Designing a nanobody against an acyl carrier protein

How does a binder grip a surface that mixes greasy side chains, charges of both signs and exposed backbone? Burying hydrocarbon is favorable, but every polar group taken from water needs a new partner. Our site, formed by helices and loops of an acyl carrier protein from the Terrabacteria group, poses this problem. Every structure and binding verdict here comes from computation, not experiment.

The target: MEIENTIKKIMVAYLLPGAQADRIGLDDSLRHVHGLDSLGVVELRVQCEDLFGIRISDRDFLSENFASVRTVAALVRRLLHEAA

The starting nanobody: EVQLVESGGGLVQPGGSLRLSCAASGFTFSEYNMSWVRQAPGKGLEWVATIFSKLGITDYVDSVKGRFTISRDNAKKSLYLQMNSLRAEDTAVYYCAKNDTRGSGEPSFYRGQGTLVTVSS

Folding the sequences together gives this model.
């Protein structure tokens, strides 16, 4: 849950002023529930790369990977586990 | 250069505890995510836990949640794994690992020689 909570904090800090992290559902559509546009998704990618110490390639920068907090967290875990 | 030296393994009864240590050198320890991975007899490497450099947050494989605690001491360039409520399935060689997935360079994964943990009644 620490990864998921960090993603929610990124959203509140950079993308959703006035929102509260604990009110963001893991399966909420980032686009439809929270209104993230293309620039917001790019900012989320950049902040995840910086804070988690990972690289998210263009091949991984897909709408299905950035659909919800749950899918972003799964991407972060996969990239950490596949580093070698 | 990069050197990782694990210690603290041994023979322990089920339900027992061990604390693993990893001494790191040859890089700026505080700037890197660090992990414990393990290899059980006849099996491949399994990721166990990671501690993140910037946030100090942690993540664990489900089978060890609530029993294992990863920690680090940046001043001592050391990584730790506190293992409680040990089970026979935790028997493995445990490796300290430096994850280098940052930046534009090739990803790298450094690990030490490992330390053997045997959980047997």
């Amino acid at each position: 849950m620490e990864i998921e909570n960090t993603i929610k904090k990124i959203m509140v800090a950079y993308l959703l002023p006035g929102a509260q992290a604990d009110r963001i559902g893991l399966d909420d559509s980032l686009r439809h529930v929270h209104g993230l546009d293309s620039l917001g998704v790019v900012e989320l990618r950049v902040q995840c790369e910086d804070l988690f110490g990972i690289r998210i390639s263009d091949r991984d920068f897909l709408s299905e990977n950035f659909a919800s907090v749950r899918t972003v967290a799964a991407l972060v875990r996969r990239l950490l586990h596949e580093a070698a | 250069e990069v050197q990782l030296v694990e210690s603290g393994g041994g023979l322990v009864q089920p339900g027992g505890s061990l604390r693993l240590s990893c001494a790191a050198s040859g890089f700026t320890f505080s700037e890197y995510n660090m992990s414990w991975v393990r290899q059980a007899p006849g099996k491949g490497l399994e990721w166990v836990a990671t501690i993140f450099s910037k946030l100090g947050i942690t993540d664990y494989v489900d089978s060890v949640k609530g029993r294992f605690t990863i920690s680090r001491d940046n001043a001592k360039k050391s990584l730790y794994l506190q293992m409680n409520s040990l089970r026979a399935e935790d028997t493995a060689v445990y490796y300290c690992a430096k994850n280098d997935t940052r930046g534009s360079g090739e990803p790298s994964f450094y690990r030490g020689q490992g330390t053997l943990v045997t959980v047997s009644s």

Numbering is sequential along each chain, not by antibody convention. Each candidate mutates the best nanobody so far, called the reference, and only an improvement replaces it.

Q: Binder Pro107 has no steady contact, while Phe109 rests on target Ala83 and Ala84. Is P107Q/F109Y a predicted gain, a loss, or neutral for binding?

A: Neutral. Gln107 reaches target Ala83 and Tyr109 adds a hydrogen bond to the Ala84 backbone. Losses elsewhere, including binder Thr101's backbone bond to target Arg55, may offset this.

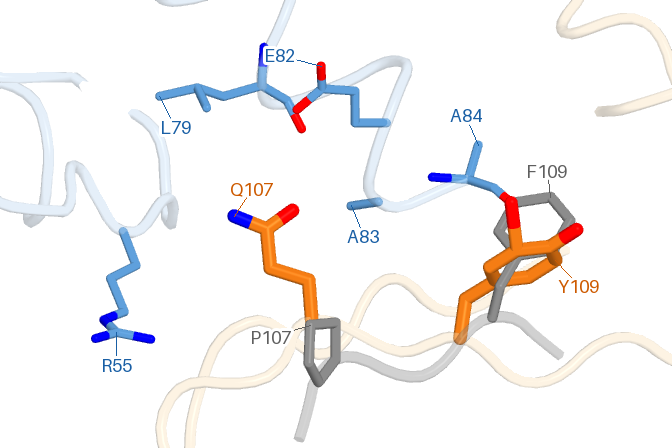
P107Q/F109Y near target Arg55, Ala83 and Ala84, with old side chains gray, new ones orange and target residues blue. Here and below, any dashes link polar atoms that lie close in one sampled model; a bond that most other predictions lack is treated as absent in the text.

Q: Binder Ile57 lies against target Glu2 and Ile3, and Pro107 is unengaged. Should I57K/P107F bind more strongly or more weakly?

A: Far more weakly, the prediction says. No reliable pose emerges, so contacts cannot tell us which mutation is responsible.

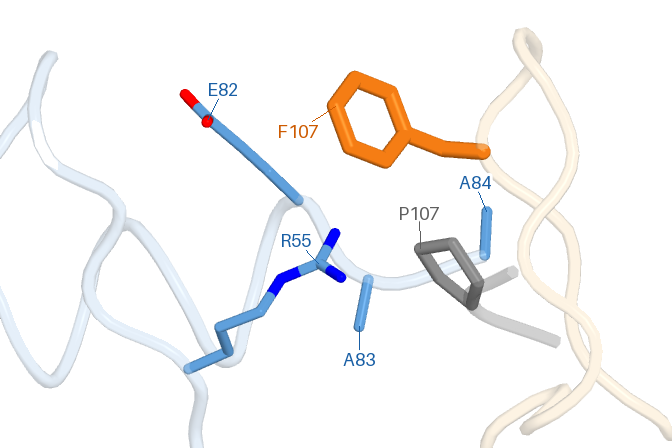
P107F laid onto the reference pose, near target Arg55 and Glu82 to Ala84.

Q: Binder Asp59 touches target Ile3 and forms a salt bridge with Arg77. Binder Thr101 hydrogen-bonds to the target backbone at Gly53 and Arg55 and touches Ala83. With D59W/T101V, would binding stay the same?

A: No, it is predicted to decrease, and the pose becomes uncertain. Removing the salt bridge is one plausible cause.

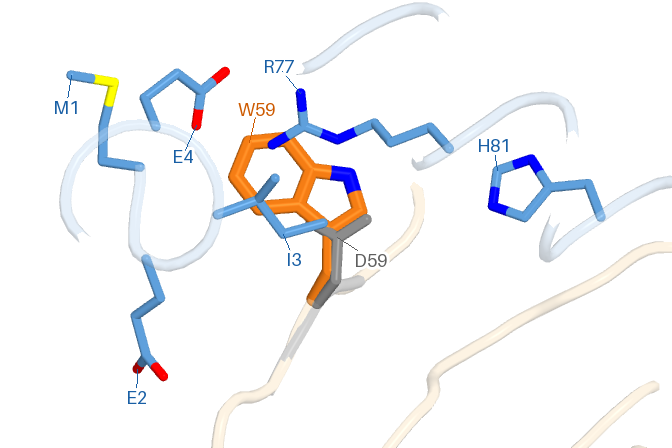
D59W laid onto the reference pose, near target Ile3, Arg77 and His81.

Q: Binder Thr58 hydrogen-bonds to target Glu2, Thr101 holds the target's loop backbone, and Gly105 grazes target Arg55. Is T58N/T101W/G105T going to bind worse?

A: Yes, far worse in the model, with no dependable placement. Lost threonine bonds or added bulk could explain it.

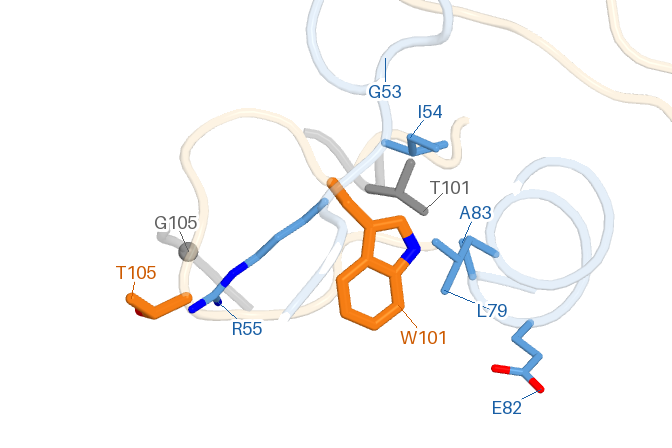
T101W/G105T near target Gly53, Ile54, Arg55 and Ala83.

Q: Binder Leu55 touches target Thr6 and Leu51, and Phe109 covers the target's terminal alanines. How would you label L55V/F109Y: gain, loss or neutral?

A: A predicted gain, and our new reference. Val55 keeps only target Leu51, Tyr109 stays on the alanines, and binder Thr101 loses its backbone bond to target Arg55. These contacts do not explain the improvement.

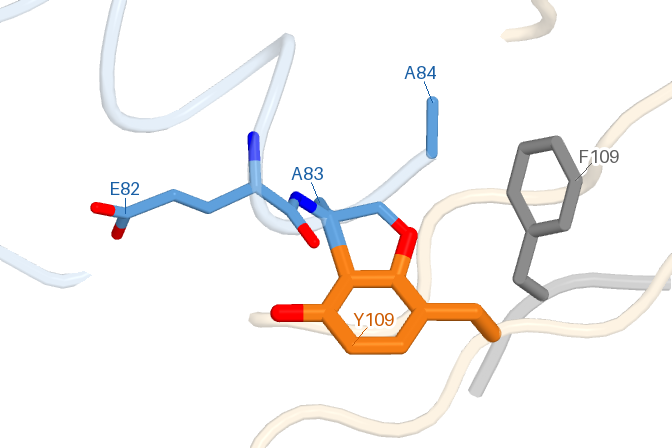
F109Y beside target Glu82, Ala83 and Ala84.

Q: Binder Lys54 lies along target Asp50 and Leu51, pairing with the aspartate's charge, while Thr58 bonds to target Glu2. Is K54Y/T58R a stronger or weaker candidate?

A: Much weaker, by prediction, and without a trustworthy pose. Giving up both polar attachments is probably costly.

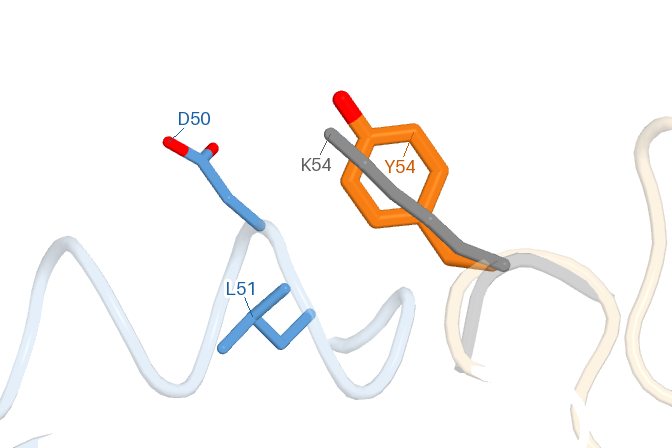
K54Y beside target Asp50 and Leu51.

Q: Binder Arg102 hydrogen-bonds to the target's Asp50 backbone and touches Gly53. If R102S is the only difference, does binding remain the same?

A: Yes, about the same in the model, so the reference stands. Ser102 has no steady contact, and binder Thr58 loses its backbone bond to target Glu2. The arginine seems dispensable, perhaps because immobilizing a flexible side chain costs what its contacts earn.

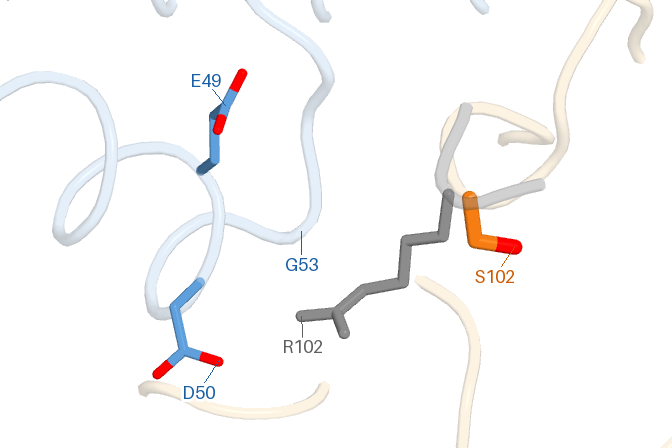
R102S near target Glu49, Asp50 and Gly53.

Q: Binder Gly103 makes no lasting contact. Will G103P bind worse?

A: No, it is predicted to bind better, and we carry it forward. Pro103 just brushes target Arg55, and binder Val55 gains packing against target Phe52. Proline restricts the backbone, which may steady the binder's CDR3 loop.

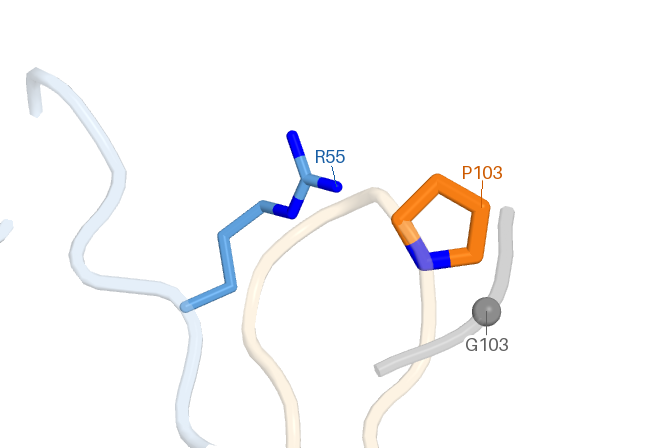
G103P near target Arg55, with the old binder laid onto the new pose.

Q: Binder Gly56 lacks a steady partner, Asn99 bonds to the target's Leu80 backbone, and Pro107 now touches target Leu79. Is G56N/N99H/P107N a gain, a loss or neutral?

A: A computed gain, so all three stay. Asn56 grazes target Glu2, His99 leans on target Leu80, and Asn107 bonds to the target's Arg55 backbone while touching Arg55 and Ala83. Binder Val55 leaves target Phe52. An amide suits exposed backbone, but no mutation's share is isolated.

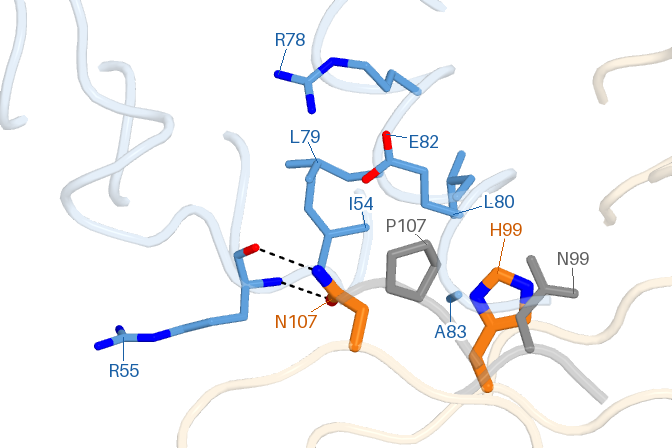
N99H/P107N near target Arg55, Leu79, Leu80 and Ala83.

Q: Binder Lys54 pairs with target Asp50, and Asn107 holds the target's Arg55 backbone. Would K54N/N107I be stronger or weaker?

A: Far weaker, the model suggests. Asn54 touches target Leu51 and bonds to the Asp50 backbone, but cannot form a salt bridge, and Ile107 finds no steady partner. Either loss could matter.

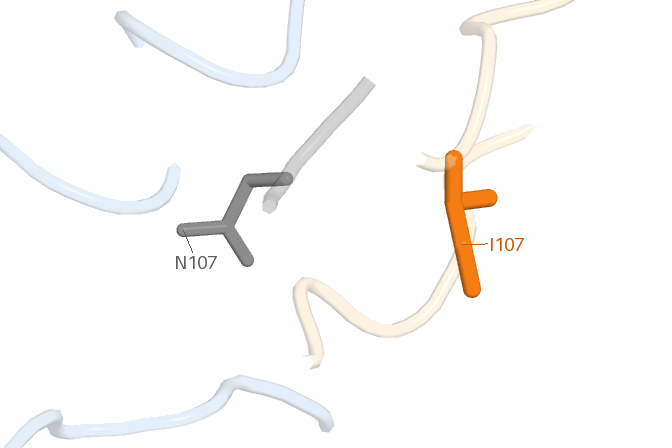
N107I, with the old binder laid onto the new pose and no target residue close enough to draw.

Q: Binder Asp59 touches target Ile3 and pairs with Arg77. Binder Tyr109 covers the terminal alanines and bonds to the target backbone at Leu80 and Ala83. Would D59F/Y109D leave binding unchanged?

A: No, predicted binding falls sharply, and the pose is unresolved. Phenylalanine cannot replace the charge, and aspartate probably suits the alanines poorly.

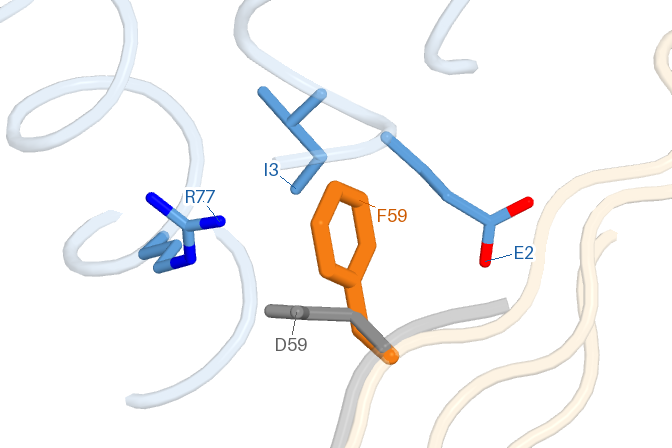
D59F laid onto the reference pose, near target Glu2, Ile3 and Arg77.

Q: Binder Thr101 now only skims target Arg55, and Arg102 has no stable contact. Is T101V/R102S going to bind worse?

A: No, better by prediction, and it becomes the reference. Val101 settles against target Arg55, Ser102 remains free, and binder His99 loses its packing with target Leu80. Valine may suit arginine's hydrocarbon stem. Its acceptance here casts suspicion on D59W in the earlier pairing, though the background has changed.

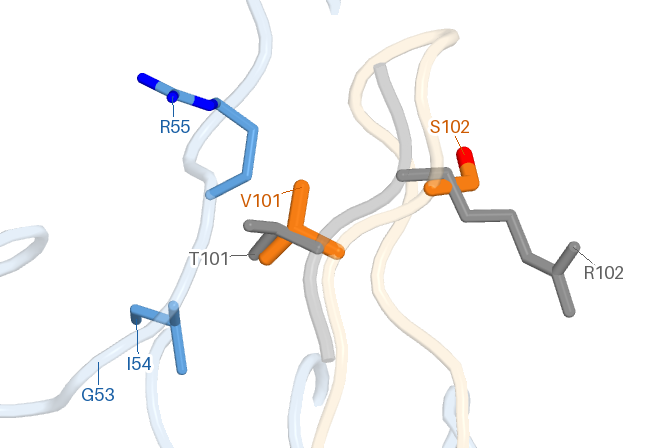
T101V/R102S near target Gly53, Ile54 and Arg55.

Q: Binder Phe52 sits against the target's own Phe52 and Leu80, while binder His99 brushes target Gly53, Ile54 and Leu80. Is F52M/H99W a gain, a loss or neutral?

A: A predicted loss. Met52 keeps the same partners, Trp99 meets target Ile54 and Leu80, and new contacts appear elsewhere. However, binder Thr58 loses a hydrogen bond to target Glu2, and binder Asp59 its packing with target Ile3 and Arg77, suggesting an unfavorable shift.

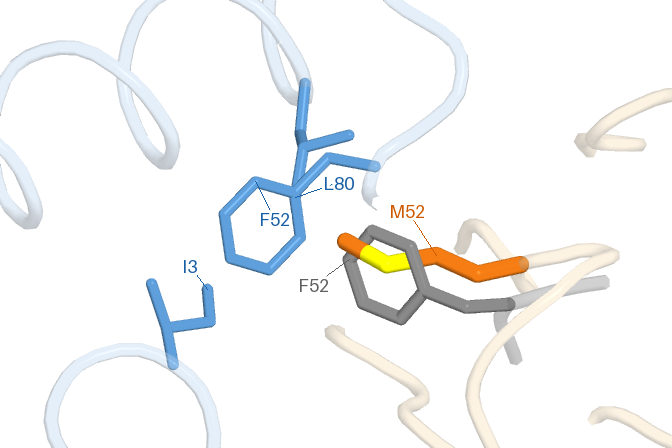
F52M near target Ile3, Phe52 and Leu80.

Q: Binder Asn56 grazes target Glu2, and Tyr109 bonds to the target's Leu80 backbone while covering the alanines. Is N56S/Y109F stronger or weaker?

A: Weaker, as modelled. Ser56 still grazes, Phe109 still covers the alanines, and binder His99 regains target Leu80. The hydrogen bond disappears with tyrosine's hydroxyl, making that the likelier cause.

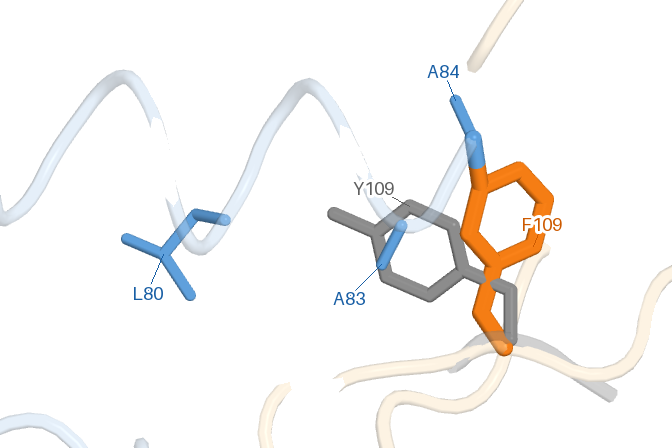
Y109F beside target Leu80, Ala83 and Ala84.

Q: Binder His99 lightly touches target Gly53, Ile54 and Leu80, while binder Asn107 and Tyr109 bond to target backbone. Would binding hold steady with H99R/N107M/Y109W?

A: No, it is expected to drop greatly. Arg99 bonds to the target's Glu82 backbone, Met107 meets target Ile54, and Trp109 keeps the alanines. Apparently this cannot repay the lost bonds to target Arg55 and Leu80, together with binder Asp59's lost packing against target Arg77.

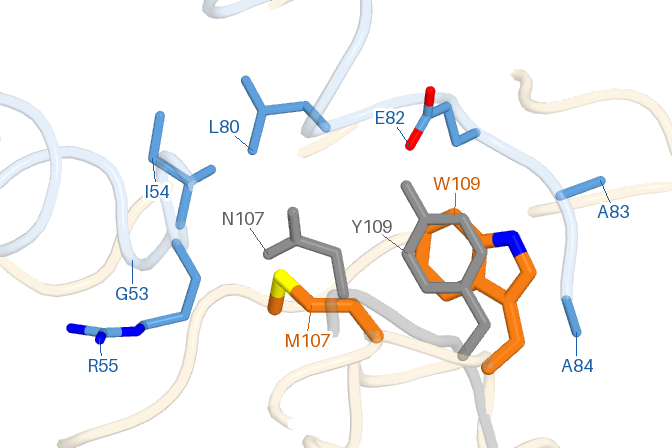
N107M/Y109W near target Ile54, Arg55, Leu80, Ala83 and Ala84.

Q: Binder Ser102 is free, while Asn107 and Tyr109 hold the target backbone at Arg55 and Leu80. Will S102R/N107P/Y109F bind worse?

A: Yes, worse in the prediction. Arg102 and Pro107 make no steady contact, and Phe109 keeps only the alanines. Binder His99 regains target Leu80, but the missing hydrogen bonds probably outweigh that.

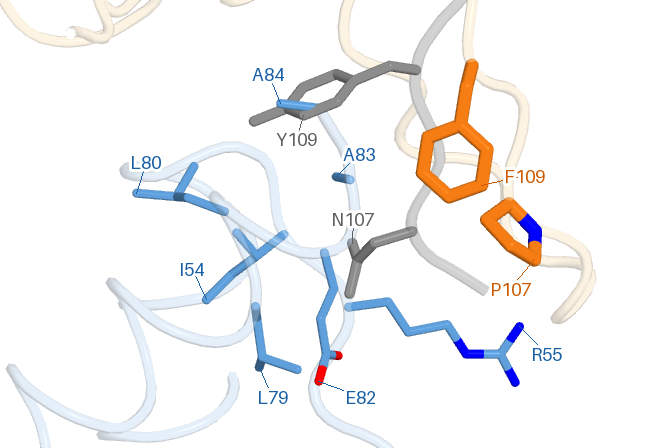
N107P/Y109F near target Arg55, Leu80, Ala83 and Ala84.

The best design is therefore L55V/G56N/N99H/T101V/R102S/G103P/P107N/F109Y. It has a confidently modelled interface and is predicted to bind far better than the start.

Its sequence: EVQLVESGGGLVQPGGSLRLSCAASGFTFSEYNMSWVRQAPGKGLEWVATIFSKVNITDYVDSVKGRFTISRDNAKKSLYLQMNSLRAEDTAVYYCAKHDVSPSGENSYYRGQGTLVTVSS

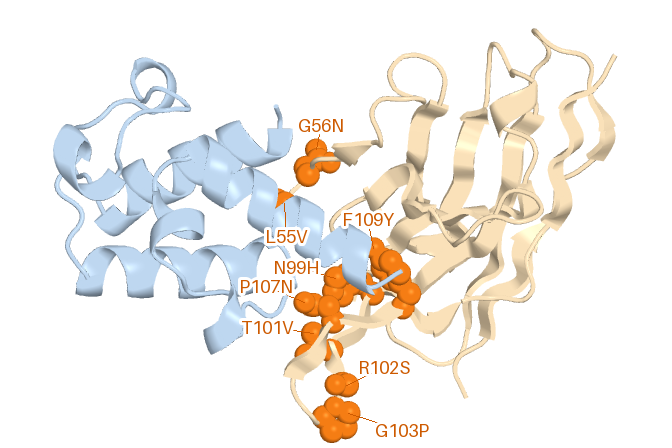
The final complex, with the target pale blue, the binder pale orange and side chains that differ from the start as orange spheres.

What does this target want? The predictions favor hydrophobic packing bordered by matched polar groups. Binder Phe52 covers target Phe52 and Leu80, Val55 meets target Leu51, and Ile57 meets target Ile3, with framework Leu45 and Trp47 against target Ala84 and His81. Around these belong a positive side chain at binder position 54 for target Asp50, a negative one at 59 for target Arg77, and a small hydrogen-bond donor at 58 for target Glu2.

They also favor partners for exposed backbone: binder Asn33 for target Phe52, Asn107 for target Arg55, and Tyr109 for target Leu80, with its ring on the terminal alanines. Proline helps at binder position 103, valine fits at 101, and 102 needs no arginine. Although the evidence comes from combined mutations, the predictions argue against removing either salt bridge, charging positions 57 or 109, or trading these hydrogen bonds for hydrophobic bulk.